Pairing a minibinder with a strand of an SHSP domain

An exposed β-strand poses two chemical problems for a binder: its backbone amides and carbonyls need hydrogen-bond partners, and its mix of greasy and charged side chains needs compatible neighbours. Here the strand belonged to an SHSP domain-containing protein from Rhabditida, and the binder had 63 residues. All structures and binding outcomes came from prediction rather than measurement.

Target: MATIEVTHEAKVWDWPLQSNEGVVKVVNTNDKFEVGLDAQFFSPKEIEVKVCGQDLLIHCRHESRSDEHGTVAREVHRAYKLPPDVDVTTVKSHLTNRGVLNITASKVGK

Starting binder: SPPVKIIIVEFRESLERAREALEEEVRRVRRENPDYDIELNIELRRLGEDDYKMTMTFILRRR

This is the structural model for those sequences.
């Protein structure tokens, strides 16, 4: 099991940015694997990405926040099987300024 | 304790495994949140032969 660092580009994280759908992108070619996941409610420190065998495990959690609709805590659990031709040692994650968690990996032999 | 919690669980499995996982997740959410009323929405999308994406959305409101 390996914990993957969630990188980001923003000095100040601004919430929410764009989408509230779960999976927003999938690319699975002979050369690469990519998936984009909606993480619009979470800052990088609130997101945990783990790889265990061929399993990609994503856990997002934030404590209560007040907004115009009240006080809400959120928790998201996603579990996906990586394609068997993914080199799991190359898995990386990046949270975009638009709140999309991008998970990328190379294919074996590439 | 927050007055509202939103818990989303999503996975991709065969139908049989998805059913088992649904039951397990419901038990876990009830066990971990005894002071909350639970509203559950389930979306099941078929991706291929015995290959499903299940998304469970729990909205928990403190009693």
């Amino acid at each position: 099991m390996a914990t993957i660092e969630v990188t980001h580009e923003a000095k100040v994280w601004d919430w929410p940015l764009q989408s509230n759908e779960g999976v927003v992108k999938v690319v699975n070619t002979n050369d690469k694997f990519e998936v984009g996941l909606d993480a619009q409610f979470f800052s990088p420190k609130e997101i945990e990405v783990k790889v265990c065998g061929q399993d990609l495990l994503i856990h997002c959690r934030h404590e209560s926040r007040s907004d115009e609709h009240g006080t809400v805590a959120r928790e998201v659990h996603r579990a996906y099987k990586l394609p068997p031709d993914v080199d799991v040692t190359t898995v990386k994650s990046h949270l975009t300024n638009r709140g999309v968690l991008n998970i990328t990996a190379s294919k074996v032999g590439k | 304790s927050p007055p509202v919690k939103i818990i989303i669980v999503e996975f991709r499995e065969s139908l049989e495994r998805a059913r088992e996982a649904l039951e397990e997740e419901v038990r876990r959410v009830r066990r971990e949140n005894p002071d909350y009323d639970i509203e559950l929405n389930i979306e099941l999308r078929r991706l291929g032969e015995d290959d499903y994406k299940m998304t469970m959305t729990f909205i928990l409101r403190r009693r």

In the starting model, the binder's first strand ran alongside target Ala73 to Ala79. Each variant was made by mutating the incumbent, the best binder so far, and was compared with it.

1. Val4 to Gln, Lys5 to Trp and Ile7 to His, all in the first strand, were predicted to be deleterious. Val4 had rested against target Val72 and paired with the Ala73 backbone, while the other two only grazed the target. No reliable pose emerged, leaving the cause unclear.

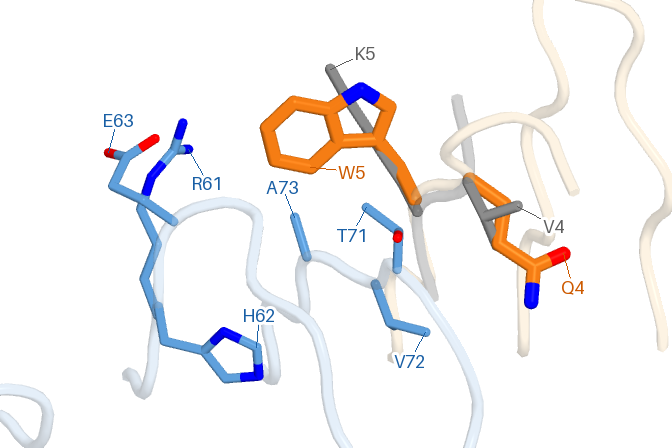
Val4 to Gln and Lys5 to Trp near target Val72 and Ala73, with old side chains gray, new ones orange and target residues blue. In every panel, a dashed line is a polar contact in that particular model; the description keeps to bonds found in a majority of the models.

2. Ile8 to Arg, with Arg28 to Val in the first helix, was predicted to be deleterious. Ile8 had covered target Val76, and Arg28 had brushed target Glu75 and His77. A charge may suit the Val76 patch poorly, but the variant could not be placed with confidence.

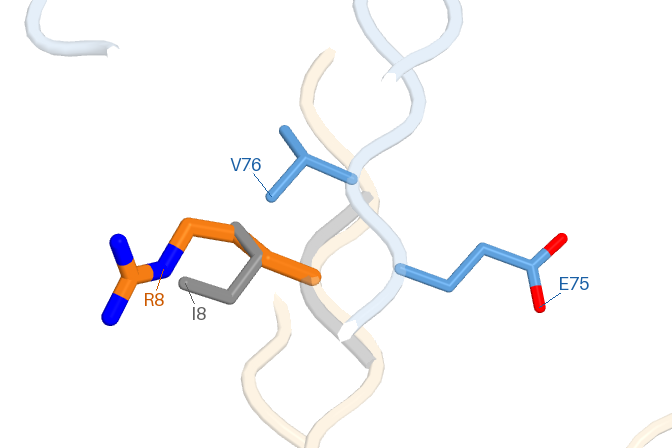
Ile8 to Arg beside target Glu75 and Val76.

3. Ile8 to Phe, with Lys53 to Leu in the third strand, was predicted to be strongly beneficial and became the incumbent. Phe8 kept the backbone bonds to target Glu75 and His77 and reached Arg78 as well as Val76. Position 53 traded a glancing contact with target Val23 for one with Tyr80, against which binder Glu10 now also packed. Either nonpolar replacement could have helped.

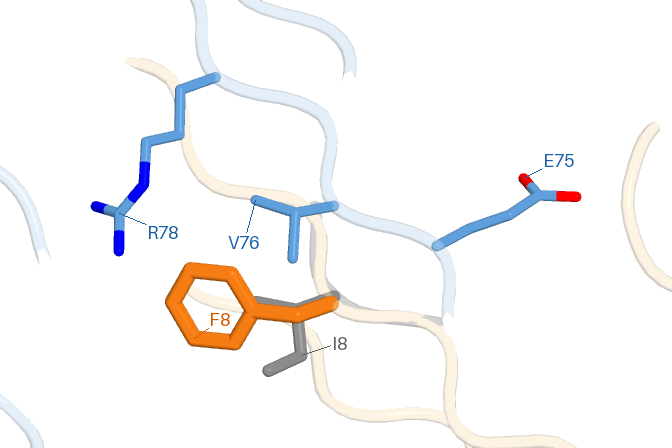
Ile8 to Phe with target Glu75, Val76 and Arg78.

4. Phe8 to Ile, Glu10 to Thr and Arg12 to Gln were together predicted to be beneficial and were carried forward. Ile8 no longer reached target Arg78, and Thr10 replaced a salt bridge to that arginine with a hydrogen bond and packing. Gln12 kept the pairing with target Ala79, and added packing against Lys81 and a hydrogen bond to its backbone. Binder Leu53 also settled onto target Tyr80. These gains may have outweighed the losses.

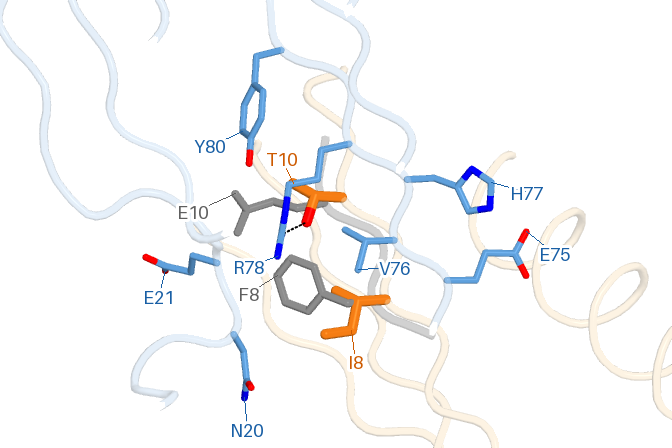
Glu10 to Thr and Phe8 to Ile facing target Val76, Arg78 and Tyr80.

5. Thr10 to Glu alone was predicted to be beneficial, giving a new incumbent that retained Gln12 and Leu53. Both residues paired with the backbone of target His77 and Ala79, but glutamate restored the Arg78 salt bridge and a hydrogen bond to Tyr80. Its charge and longer reach probably explained the gain.

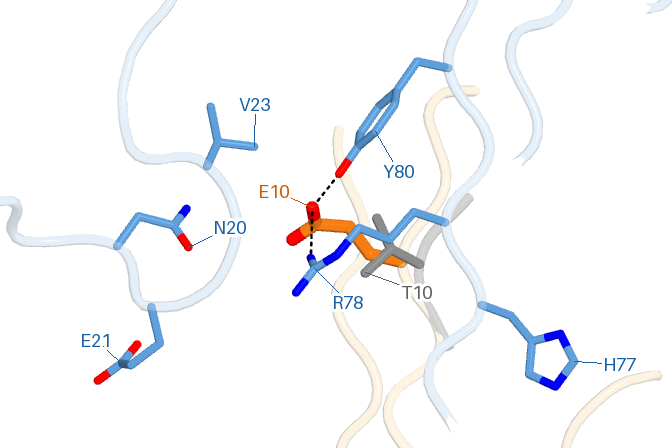
Thr10 to Glu near target His77, Arg78 and Tyr80.

6. For Lys5 to Met, Ile6 to Phe and Leu53 to Asn, the prediction was strongly deleterious. Met5 remained peripheral, and Phe6 added target Arg74 to the existing Val72 contact. Asn53 let go of target Tyr80, while binder Gln12 moved onto that ring and lost its pairing with target Ala79 and its packing against Lys81. The damage plausibly lay at this end of the interface.

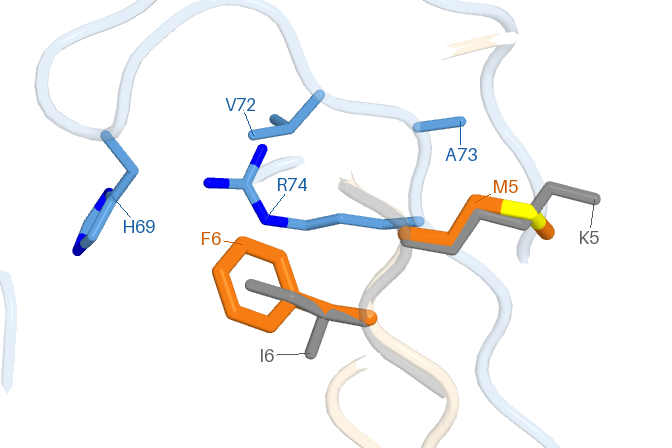
Ile6 to Phe and Lys5 to Met by target Val72, Ala73 and Arg74.

7. Leu53 to Ser was predicted to be deleterious. The small polar serine made no lasting contact where leucine had met target Tyr80, and binder Gln12 stopped packing against target Lys81. Leucine therefore seemed both to cover the ring and to support nearby contacts.

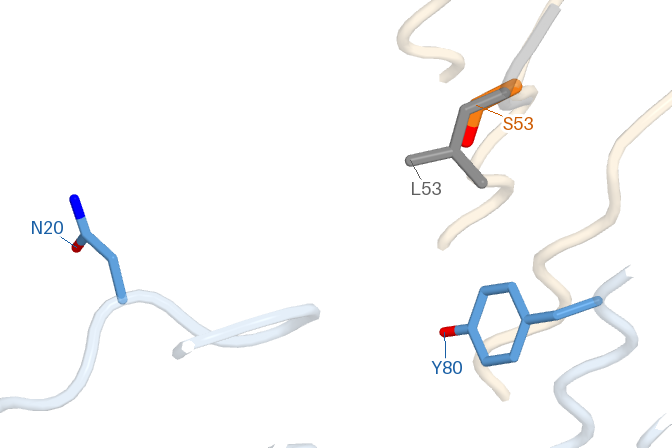
Leu53 to Ser with target Asn20 and Tyr80.

8. Combining Val4 to Pro, Glu10 to Asp and Asn41 to Ala was predicted to be strongly deleterious. Asp10 still bonded to target Arg78 and Tyr80, and position 41, in the second strand, stayed out of contact. Pro4 kept a backbone bond but lost target Val72, and binder Pro2 came off target Ala73. Loosening at this end was a possible cause, though no mutation was isolated.

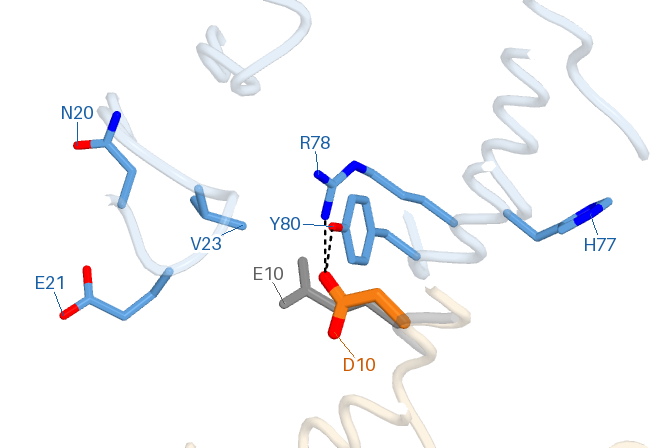
Glu10 to Asp facing target Arg78 and Tyr80.

9. Ile8 to Asn with Leu53 to Val had a strongly deleterious predicted effect. The backbone pairing at position 8 survived, but polar asparagine no longer covered target Val76, and the shorter valine lost target Tyr80. Giving up two hydrophobic contacts was the likely cost.

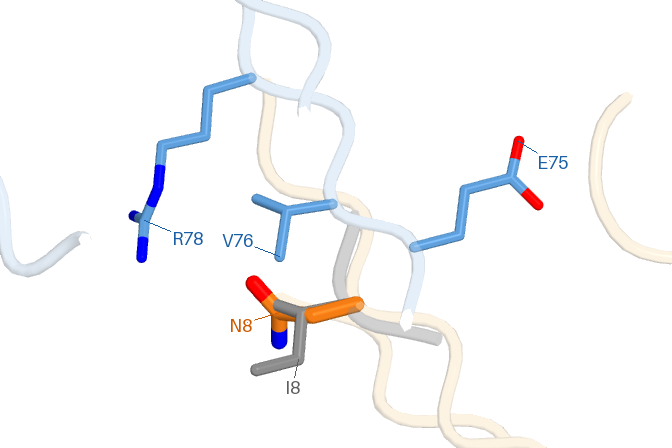
Ile8 to Asn near target Glu75, Val76 and Arg78.

10. Phe11 to Leu was predicted to be neutral, so Phe11 stayed. Either side chain only skimmed target Ala79, suggesting that the ring added little to the interface despite lying in the pairing strand.

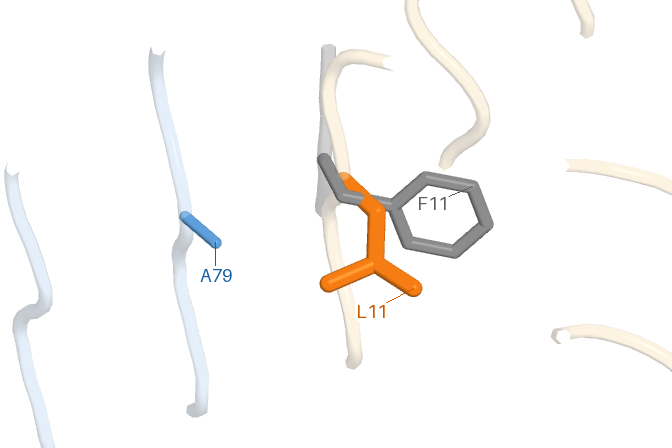
Phe11 to Leu beside target Ala79.

11. Leu53 to Trp was predicted to be strongly deleterious. Tryptophan lay against target Tyr80 just as leucine had, so the contacts did not explain the result. The bulky indole may have fitted the available space poorly.

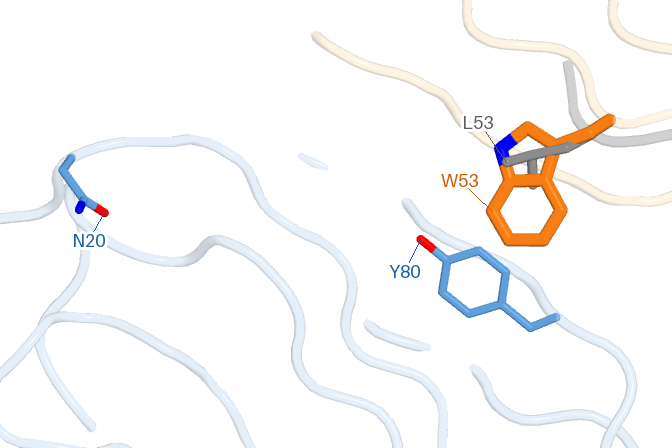
Leu53 to Trp near target Asn20 and Tyr80.

12. With Ile7 to His and Gln12 to Met, the predicted effect was strongly deleterious. The binder adopted another pose. Whereas Ile7 had leaned on target Glu75, His7 paired with the backbone of Ala73 and Glu75, previously the job of binder Ile6. Met12 held none of glutamine's contacts with target Ala79 and Lys81. The strand had apparently slipped in register.

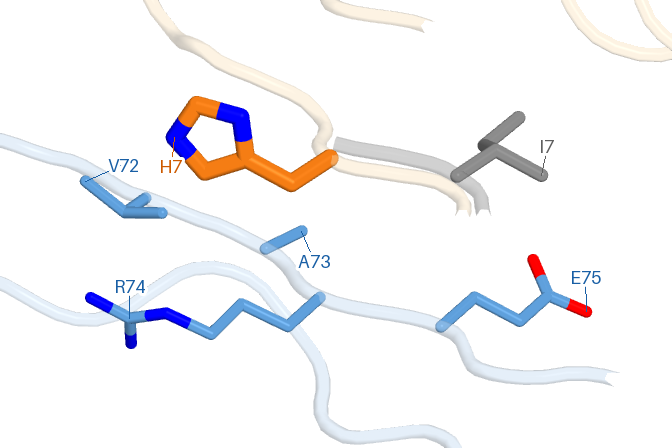
Ile7 to His along target Val72 through Glu75.

13. Lys5 to Leu, Ile8 to Thr and Arg45 to Gln were jointly predicted to be deleterious. Leu5 gained contact with target Ala73, and Gln45, in the second strand, lost only a faint touch on target Asn20. Thr8 kept its backbone bonds but lost target Val76, suggesting that β-branching could not substitute for isoleucine's nonpolar bulk.

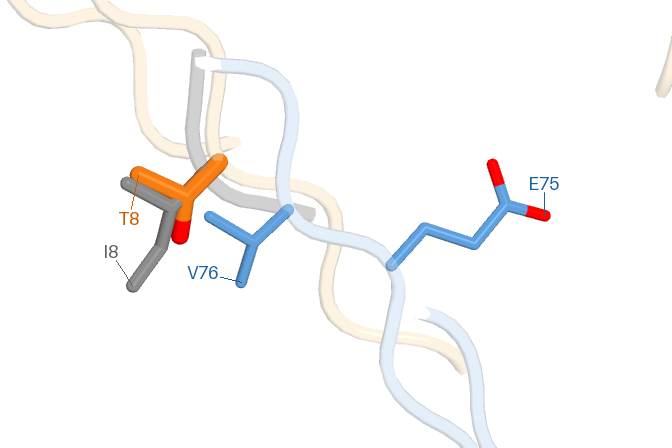
Ile8 to Thr by target Glu75 and Val76.

14. Phe11 to Tyr, with Glu25 to Tyr in the helix, was predicted to be strongly deleterious. In an altered pose, Tyr11 sat against target His77 instead of near Ala79, and position 25, formerly out of contact, packed and hydrogen-bonded with target Glu75. The new contacts presumably did not repay the loss of the old alignment.

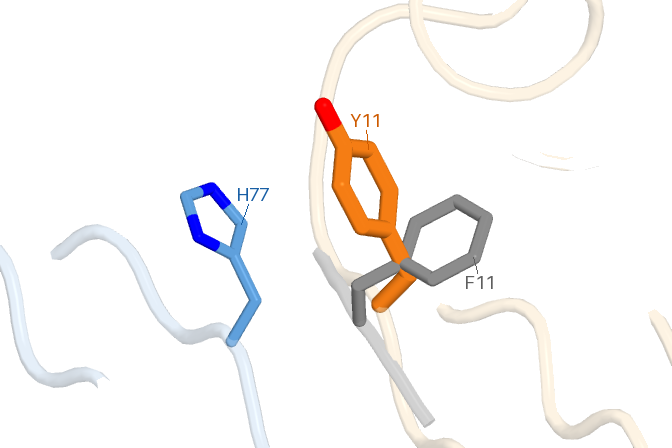
Phe11 to Tyr near target His77, with the old binder laid onto the new pose.

15. Val9 to Ala plus Glu10 to Trp gave a strongly deleterious prediction. The pose shifted: position 9, which had rested on target His77, took up the contacts formerly made by binder Ile8. Trp10 met target His77 and lacked glutamate's bonds to Arg78 and Tyr80. Binder Lys5 and Ile7 gained backbone bonds, but Pro2, Pro3 and Val4 lost their packing, consistent with a slide of one residue.

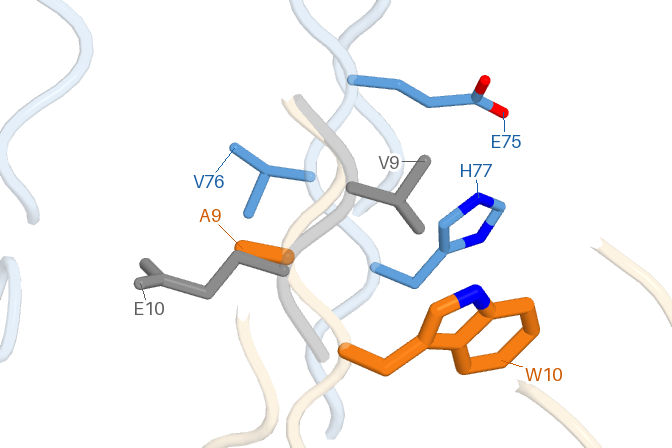
Glu10 to Trp and Val9 to Ala by target Glu75, Val76 and His77, with the old binder laid onto the new pose.

16. Gln12 to Tyr alone was predicted to be strongly deleterious. Glutamine had engaged target Ala79 and Lys81, whereas this variant yielded no dependable pose. Perhaps a rigid ring could not replace the flexible amide beside the Lys81 backbone.

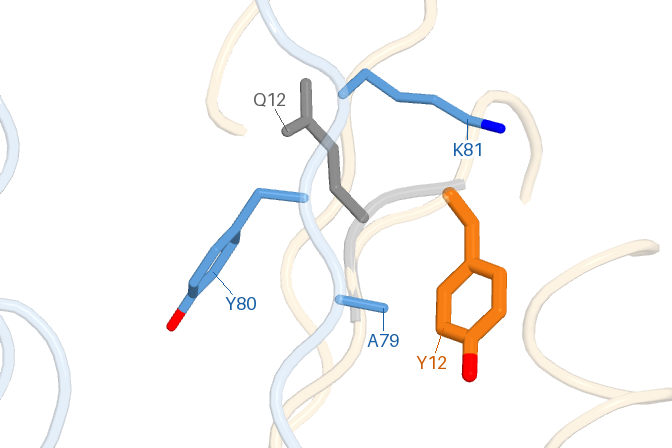
Gln12 to Tyr near target Ala79, Tyr80 and Lys81, with the variant laid onto the earlier pose.

17. Val4 to Pro, Gln12 to Glu and Arg17 to Lys were predicted to be strongly deleterious. Glu12 preserved glutamine's contacts, and helix position 17 stayed clear of the target. Pro4 lost valine's packing on target Val72 and its bond to Ala73, and binder Pro2 lost its Ala73 contact too. Proline, which has no backbone NH and suits strands poorly, was the likeliest cause, as in variant 8.

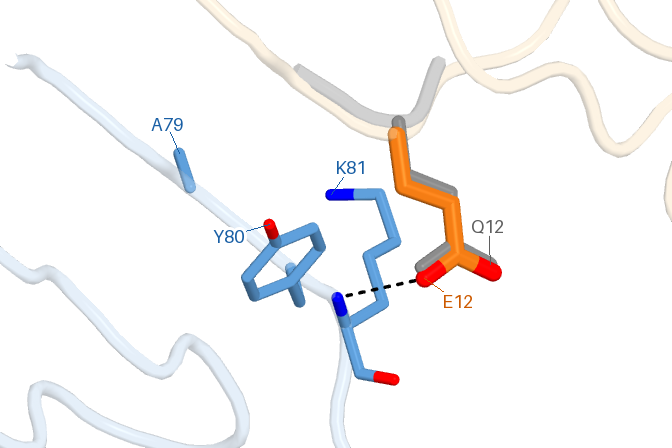
Gln12 to Glu beside target Ala79, Tyr80 and Lys81.

Variant 5 was the best overall. It differed from the start only by Arg12 to Gln and Lys53 to Leu, yet its predicted binding was far better. Its confidently modelled interface also included salt bridges from binder Glu13 to target Lys81 and from binder Arg28 to target Glu75.

Final binder: SPPVKIIIVEFQESLERAREALEEEVRRVRRENPDYDIELNIELRRLGEDDYLMTMTFILRRR

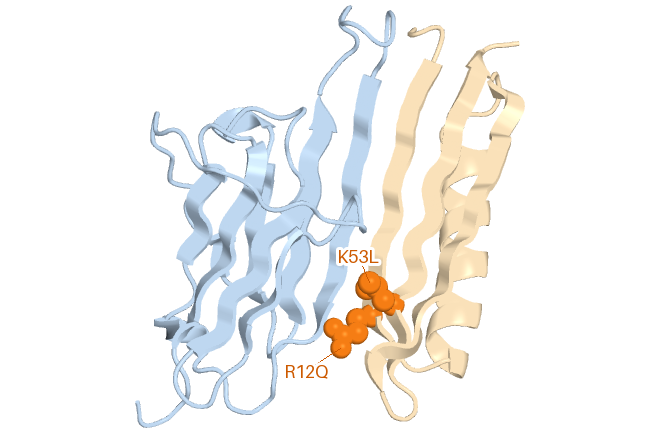
The final complex, with the target pale blue, the binder pale orange and the side chains that differ from the start as orange spheres.

The predictions favored a binder strand paired in register with target Ala73 to Ala79 through positions 4, 6, 8, 10 and 12. One stretch called for nonpolar side chains: Val4 and Ile6 against target Val72, and isoleucine, or perhaps phenylalanine, at position 8 against target Val76. The other called for polar ones: Glu10 for target Arg78 and Tyr80, and Gln12 for the target's Lys81 backbone. A medium-sized hydrophobic residue, Leu53, best covered target Tyr80, while position 11 tolerated leucine.

Single mutations argued against threonine at 10, tyrosine at 12, and serine or tryptophan at 53. With less certainty, because the mutations came in groups, the predictions also disfavored proline at 4, polar or charged residues at 8, and changes that moved the strand out of register.